# Fitting a minibinder to a Lactococcus Spx/MgsR protein

The surface this binder covers is mostly helical, with a patch of leucine, isoleucine, valine and phenylalanine side chains set among acidic residues, a lysine and an arginine. It belongs to an Spx/MgsR family RNA polymerase-binding regulatory protein from Lactococcus.

Target sequence: MIRVFKNRSYNFAIERIKKLFDDYHVSYEILTPTRLKREYILHILKISDNGFEQIMVSKMKGKKLYDQVFGDEDIEKFTVNEMIDILLINPRLIKTPIIFNDTQLLVGYDPDGIRLFLPRIRQRHFKVQQEGRAK

The binder is a 73-residue, three-helix miniprotein that meets the target mainly through helices 2 and 3.

Starting design: SEERKREVRRRFREFLRPLLSAISSGGGSEERIKRLNRGLIRMIREFRRVGASDEAFEEIFREVREEERERRR

Here is the predicted structure of the unmutated complex.
């Protein structure tokens, strides 16, 4: 099952993703913050290359939000469970869109990367994508 | 102990309510939200230190979110 995480705001990239999947008859589910679950974040972290750094808004671009949530706290001292708790309560800390299935993850809108979720392109590009990110 | 877990869950609920209310109202005062998040972070650490489960976290979060929705009707 392909899932697309979005915040509550209208997002042009989300609408383009939805149109692409609809045009290719790809099944997907939209996840809003209220439908976000711990199991989804755990799965995303498991298949990610860089864990929280990959899925959280950057400290530089999100300085105000980081100050509001963390203040002077050392983020590296939180356990994985504590960080997931914080993300569930403060989902604006999570980048959008996030597109994922059982094995693949795309954070942010990337027209080239999104094709990996299409039936034919996904199969042909699978090995190249994994080597480019995992290495 | 079960008594300690019950008290920590109650306090977690108490910190979560004003935070979700402030977020729902469009971001309220930055200083209030920052203070609430400091308290919540401390409660999350205590919540996990006493061995509270993921299910307990999600139950409380769901309950408080639903309370906030009813209050705003």
């Amino acid at each position: 099952m392909i899932r697309v995480f979005k915040n509550r705001s209208y997002n042009f990239a989300i609408e383009r993703i939805k149109k692409l999947f609809d045009d290719y008859h790809v099944s997907y589910e939209i996840l809003t913050p209220t439908r976000l679950k711990r199991e989804y974040i755990l799965h995303i972290l498991k298949i990610s290359d860089n864990g929280f750094e990959q899925i959280m808004v950057s400290k530089m671009k999100g300085k105000k939000l980081y100050d509001q949530v963390f203040g002077d706290e050392d983020i590296e001292k939180f356990t994985v469970n504590e960080m997931i708790d914080i993300l569930l309560i403060n989902p604006r800390l999570i980048k959008t869109p996030i597109i994922f299935n059982d094995t693949q993850l795309l954070v942010g809108y990337d027209p080239d990367g999104i094709r990996l979720f299409l039936p034919r392109i996904r199969q042909r590009h699978f090995k190249v994508q994994q080597e480019g990110r995992a290495k | 102990s079960e008594e300690r877990k019950r008290e920590v869950r109650r306090r977690f609920r108490e910190f979560l309510r004003p935070l979700l209310s402030a977020i729902s109202s469009g971001g309220g005062s930055e200083e209030r939200i920052k203070r609430l998040n400091r308290g919540l972070i401390r409660m999350i650490r205590e919540f996990r230190r006493v061995g509270a489960s993921d299910e307990a976290f999600e139950e409380i979060f769901r309950e408080v979110r639903e309370e906030e929705r009813e209050r705003r009707r």

Each step makes one mutation in the current lead, the best design so far, and is compared with it. All structures and changes in binding here are computed rather than measured.

## 1. What does R65K do in helix 3?

Prediction: The design ranks about the same. Arginine packs against target Thr34 and hydrogen-bonds to its backbone. Lysine keeps the bond but loses the packing, while binder Glu58 gains a salt bridge to target Arg38. Arg65 stays.

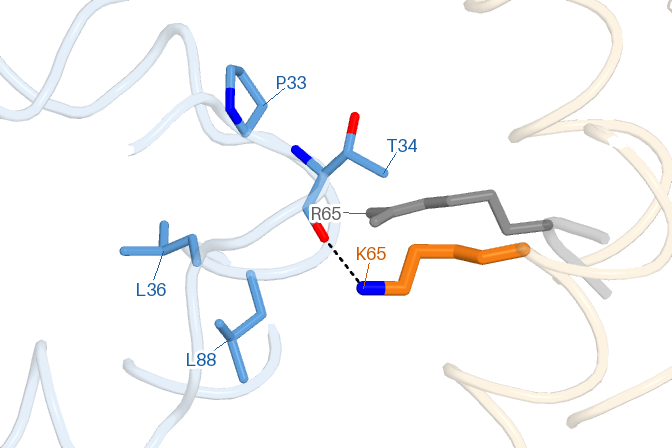
R65K, with the old side chain in gray, the new one in orange, and target Pro33, Thr34, Leu36 and Leu88 in blue. Dashes in these pictures mark polar contacts in a single prediction; the text follows the consensus of the predictions, so the two can differ.

## 2. How does R65H compare?

Prediction: Modelled binding is essentially unchanged. Histidine makes the opposite trade, resting on target Thr34 without the hydrogen bond, and binder Ile44 picks up target Ile86. Neither of arginine's contacts seems essential alone.

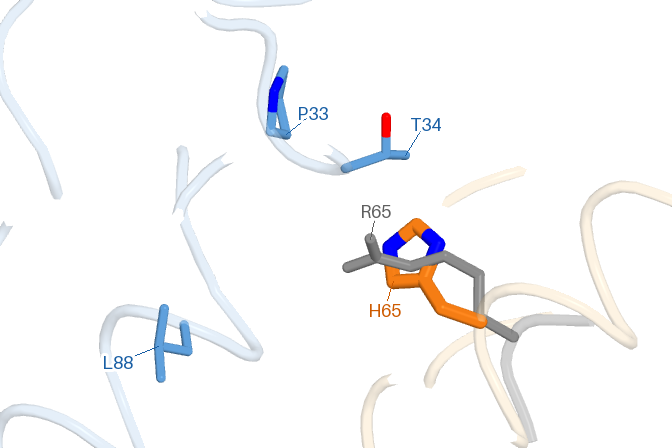
R65H beside target Pro33, Thr34 and Leu88.

## 3. What follows from L16I in helix 1?

Prediction: Computed affinity falls. Leucine packs against target Ile89, but the isoleucine variant gives no reliable pose. Branching closer to the backbone may suit this helical site less well, and Leu16 is kept.

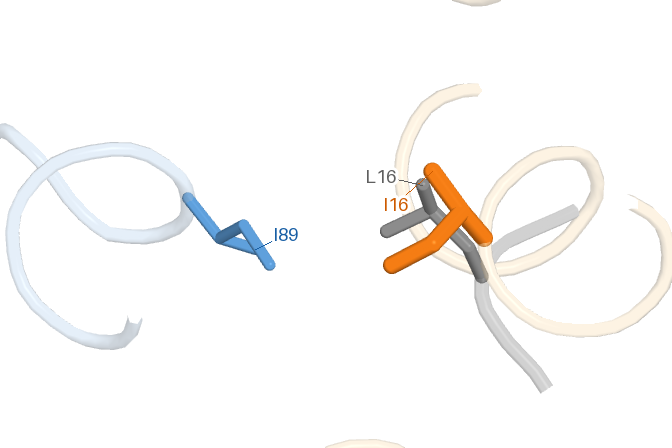
L16I with target Ile89.

## 4. How does I41M fare in helix 2?

Prediction: The ranking hardly moves. Isoleucine lies against target Phe70 and Phe78. Flexible methionine keeps Phe78 and exchanges Phe70 for target Val69 and Ile86, apparently an even hydrophobic trade. Binder Glu58 also pairs with target Arg38, but the starting design remains the current lead.

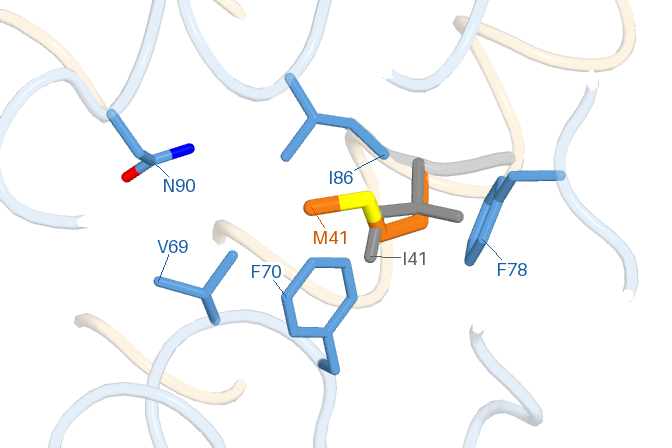
I41M among target Val69, Phe70, Phe78, Ile86 and Asn90.

## 5. What about L40I, one residue earlier?

Prediction: The design ranks far higher and becomes the current lead. Leucine packs against target Ile89, whereas isoleucine only grazes it. Elsewhere, binder Ile33 gains contact with target Gln68, and binder Asp54 loses its salt bridge to target Arg38. The helices may settle differently, but these contacts do not explain so large a gain.

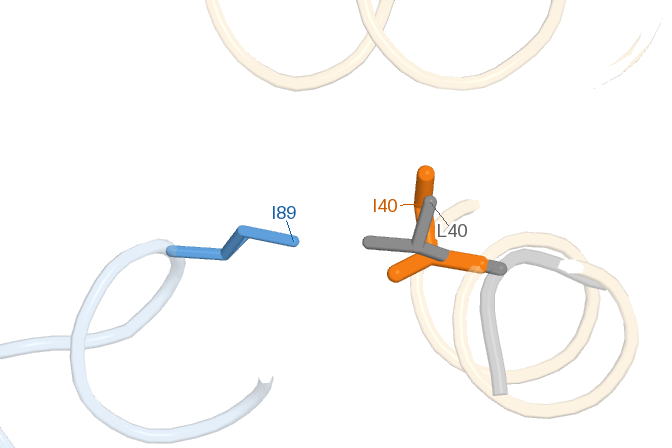
L40I next to target Ile89.

## 6. What does F61Y change in helix 3?

Prediction: Expected affinity stays about level. Phenylalanine covers target Leu88 and Ile89. Tyrosine keeps the Ile89 contact and hydrogen-bonds to the Leu88 backbone, while binder Asp54 regains its bridge to target Arg38. The new bond may only repay the cost of taking a hydroxyl out of water. Phe61 stays.

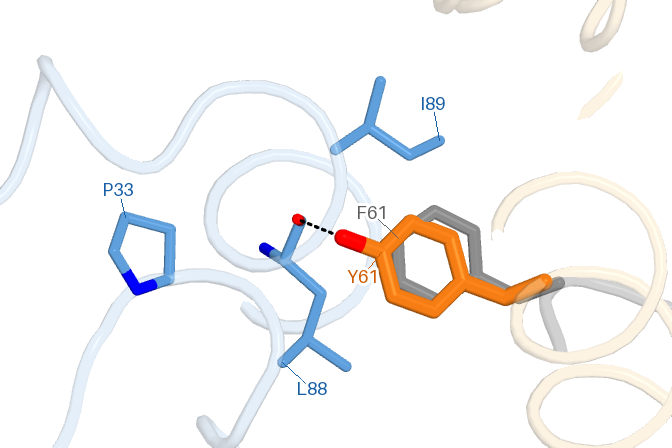
F61Y with target Pro33, Leu88 and Ile89.

## 7. What happens with D54V in helix 3?

Prediction: The modelled interaction gets weaker. Valine packs against target Arg38, as aspartate does, and adds target Asn81, while binder Phe57 loses target Leu88. Although Asp54 has no salt bridge in the current lead, its negative charge probably still helps beside the arginine.

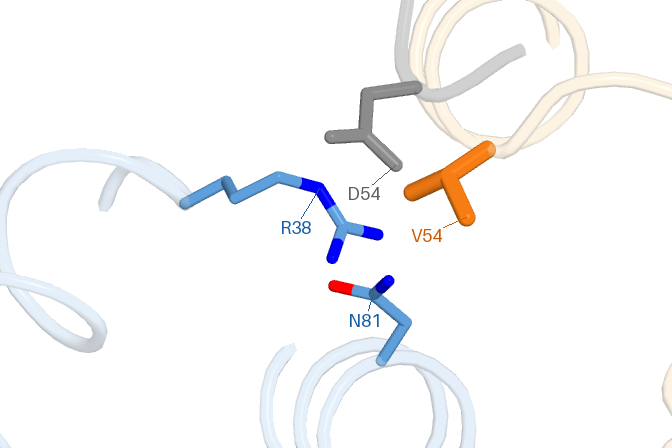
D54V beside target Arg38 and Asn81.

## 8. What comes of E58D, a turn further along?

Prediction: Computed affinity rises, and E58D joins L40I in the current lead. Glutamate already forms a salt bridge with target Arg38, but the shorter aspartate also packs against it. Binder Asp54 recovers its own bridge, though binder Phe57 loses target Leu88. Two short acids seem to suit this arginine.

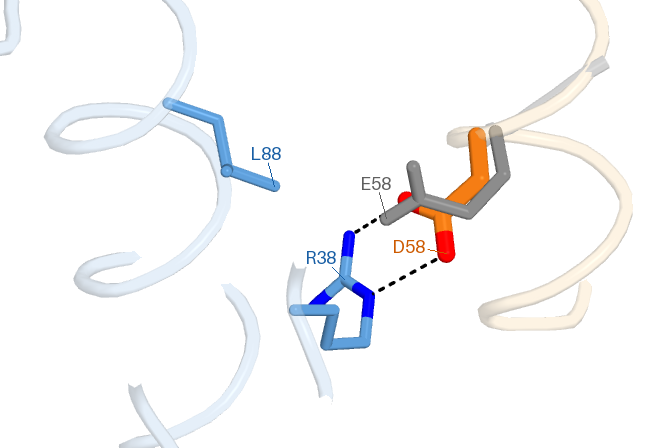
E58D with target Arg38 and Leu88.

## 9. Does L19M in helix 1 make a difference?

Prediction: Modelled binding is much the same, so Leu19 stays. Leucine only brushes target Ile89, and methionine adds an equally faint touch on target Asn90. This position probably lies too near the edge for the swap to matter.

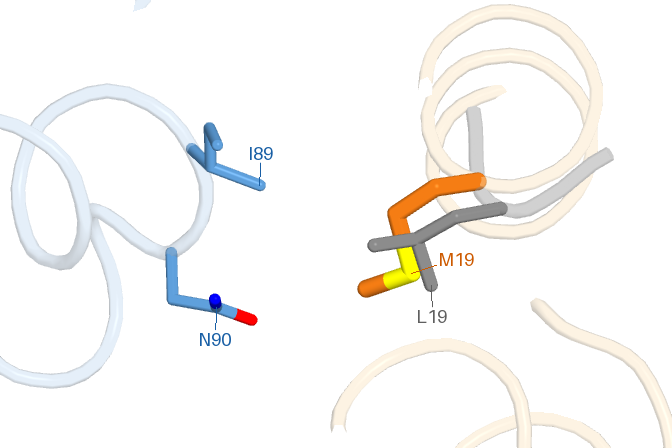
L19M near target Ile89 and Asn90.

## 10. What is the effect of D58S in helix 3?

Prediction: Expected binding is reduced. Aspartate packs and pairs with target Arg38, whereas small, neutral serine holds no lasting contact with the target. Binder Ile44 gains target Ile86, apparently too little to compensate.

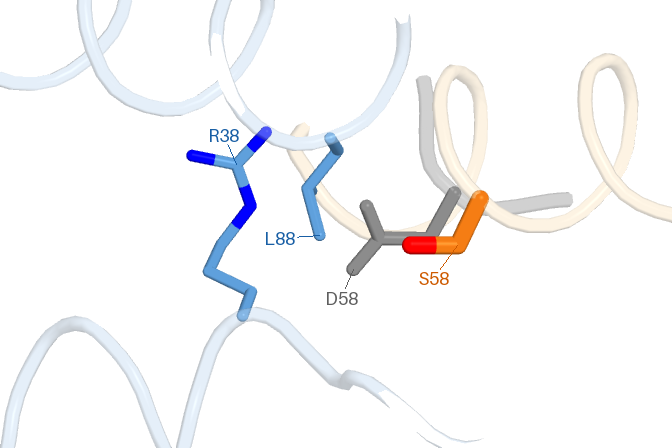
D58S with target Arg38 and Leu88.

## 11. And D58F at the same position?

Prediction: The design ranks far lower. Phenylalanine removes the charge that pairs with target Arg38, and the model finds no dependable pose. Since serine also removes that charge at less cost, the ring's bulk or hydrophobicity is probably an added burden.

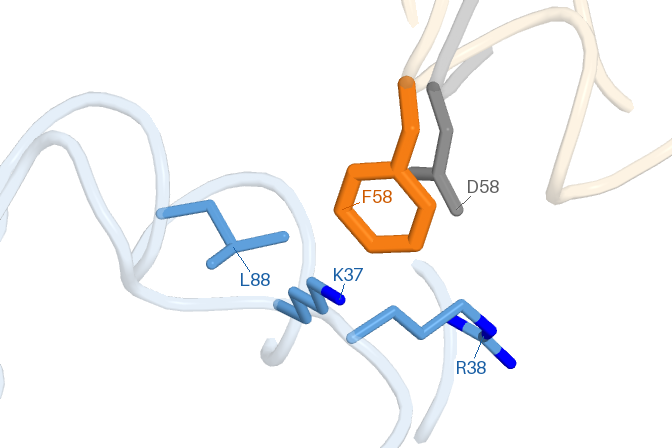
D58F alongside target Lys37, Arg38 and Leu88.

## 12. How does R48L play out in helix 2?

Prediction: Computed affinity falls sharply. Arginine sits near the like charge of target Arg38, but it also forms a salt bridge with target Asp85 and packs against Glu82. Leucine only packs, against target Asn81 and Glu82. Elsewhere, binder Arg45 gains a bridge to target Glu82 and binder Glu30 loses one to target Lys64. The lost pairings appear to outweigh any relief from repulsion.

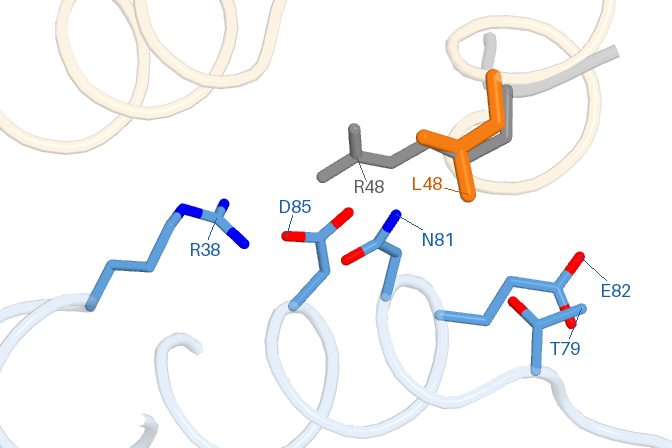
R48L among target Arg38, Thr79, Asn81, Glu82 and Asp85.

## 13. What does R9M do in helix 1?

Prediction: The design is more likely to bind, by the model, and R9M is carried forward with L40I and E58D. Neither arginine nor methionine touches the target consistently, so the contacts offer no explanation. An effect on the binder's own fold is one possibility.

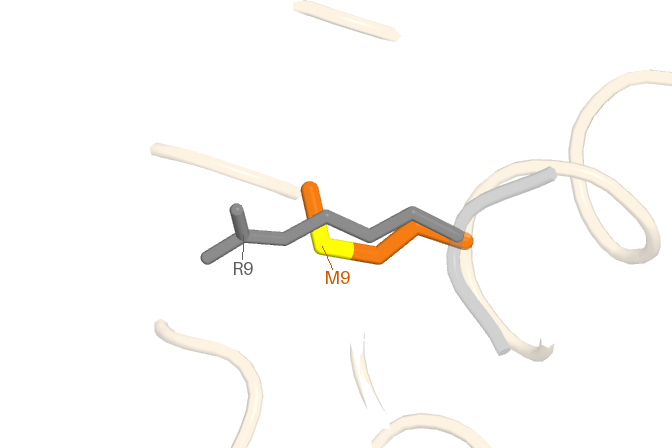
R9M, with no target residue close enough to be drawn.

## 14. What about G27L in a loop?

Prediction: The ranking is about unchanged. Glycine makes no stable contact with the target from between helices 1 and 2, and neither does the larger leucine. The current lead keeps Gly27.

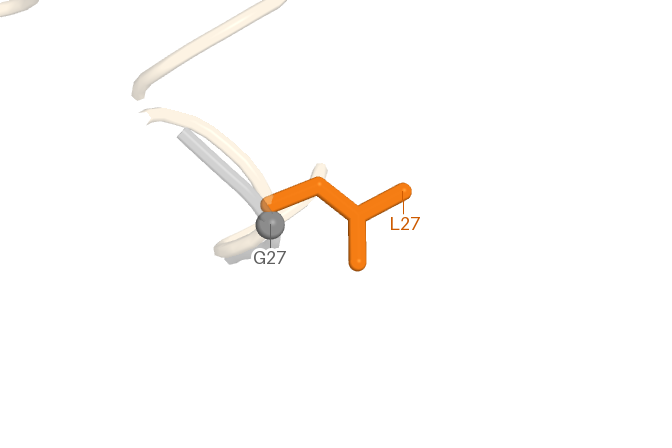
G27L, with no target residue near enough to show.

## 15. How does D58W fare in helix 3?

Prediction: By the model, this variant is far less likely to bind. Tryptophan cannot replace aspartate's salt bridge to target Arg38, and the resulting pose is too uncertain to interpret. As with phenylalanine, a large neutral ring seems poorly suited here.

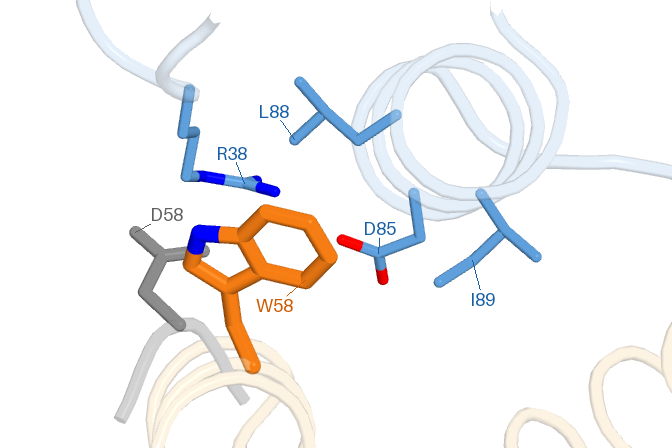
D58W with target Arg38, Asp85, Leu88 and Ile89.

## 16. What follows from F61R in the same helix?

Prediction: The modelled interaction is about as strong as before. Phenylalanine packs against target Leu88 and Ile89. Arginine keeps the Leu88 packing and hydrogen-bonds to the backbones of target Pro33, Leu36 and Leu88. Binder Phe12 and Ile44 pick up target Ile89, while binder Arg65 loses its hold on target Thr34. Gains and losses seem to cancel, and Phe61 stays.

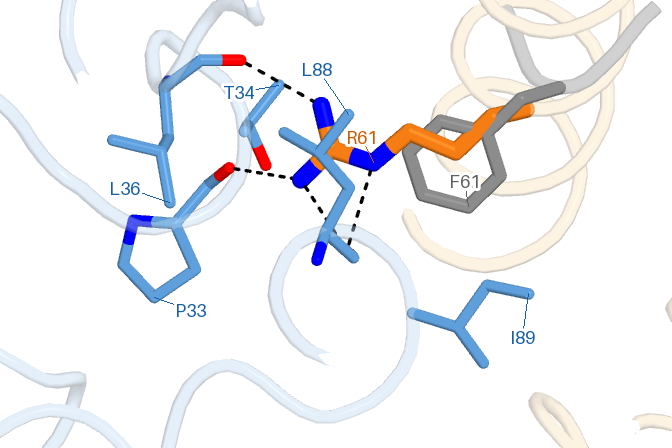
F61R among target Pro33, Thr34, Leu36, Leu88 and Ile89.

## 17. What does D54A change in helix 3?

Prediction: Expected affinity falls, so Asp54 is retained. Aspartate both packs against target Arg38 and forms a salt bridge with it, while alanine keeps only the packing. Together with the valine result, this suggests that the charge matters.

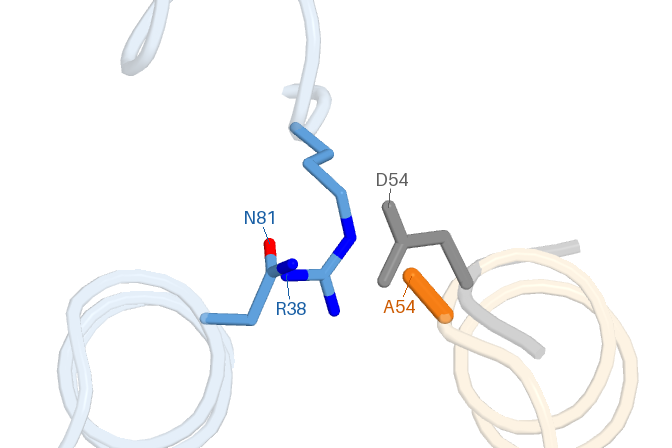
D54A beside target Arg38 and Asn81.

## What this target wants from a binder

The best design carries R9M, L40I and E58D. It ranks far higher than the start, and its interface is predicted with confidence.

Final design: SEERKREVMRRFREFLRPLLSAISSGGGSEERIKRLNRGIIRMIREFRRVGASDEAFDEIFREVREEERERRR

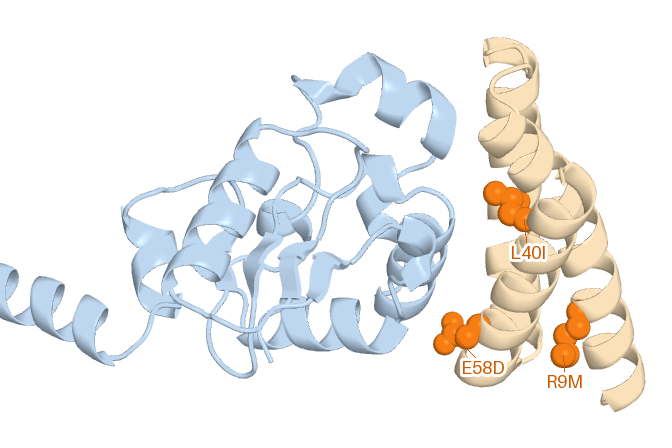
The final complex, with the target in pale blue, the binder in pale orange and the side chains changed by R9M, L40I and E58D as orange spheres.

The predictions favor hydrophobic packing bordered by matched charges. Binder Leu16, Phe57 and Phe61 gather around target Ile89, Ile41 covers target Phe70 and Phe78, and Ile44 reaches target Ile86. Binder Glu30, Lys34 and Arg45 pair with target Lys64, Asp67 and Glu73 respectively, and binder Asn37 adds hydrogen bonds, though these four positions are untested.

The clearest preferences surround target Arg38. The model favors aspartate at binder positions 54 and 58 to pair with it, and arginine at 48 to reach target Asp85. It also prefers isoleucine at binder position 40 and methionine at 9, although neither makes substantial contact with the target.

Binder positions 41, 61 and 65 tolerate the alternatives tried, each of which keeps some contact with the target. The predictions argue against isoleucine at 16, leucine at 48, and neutral replacements for the acids at 54 and 58, above all a large aromatic ring at 58.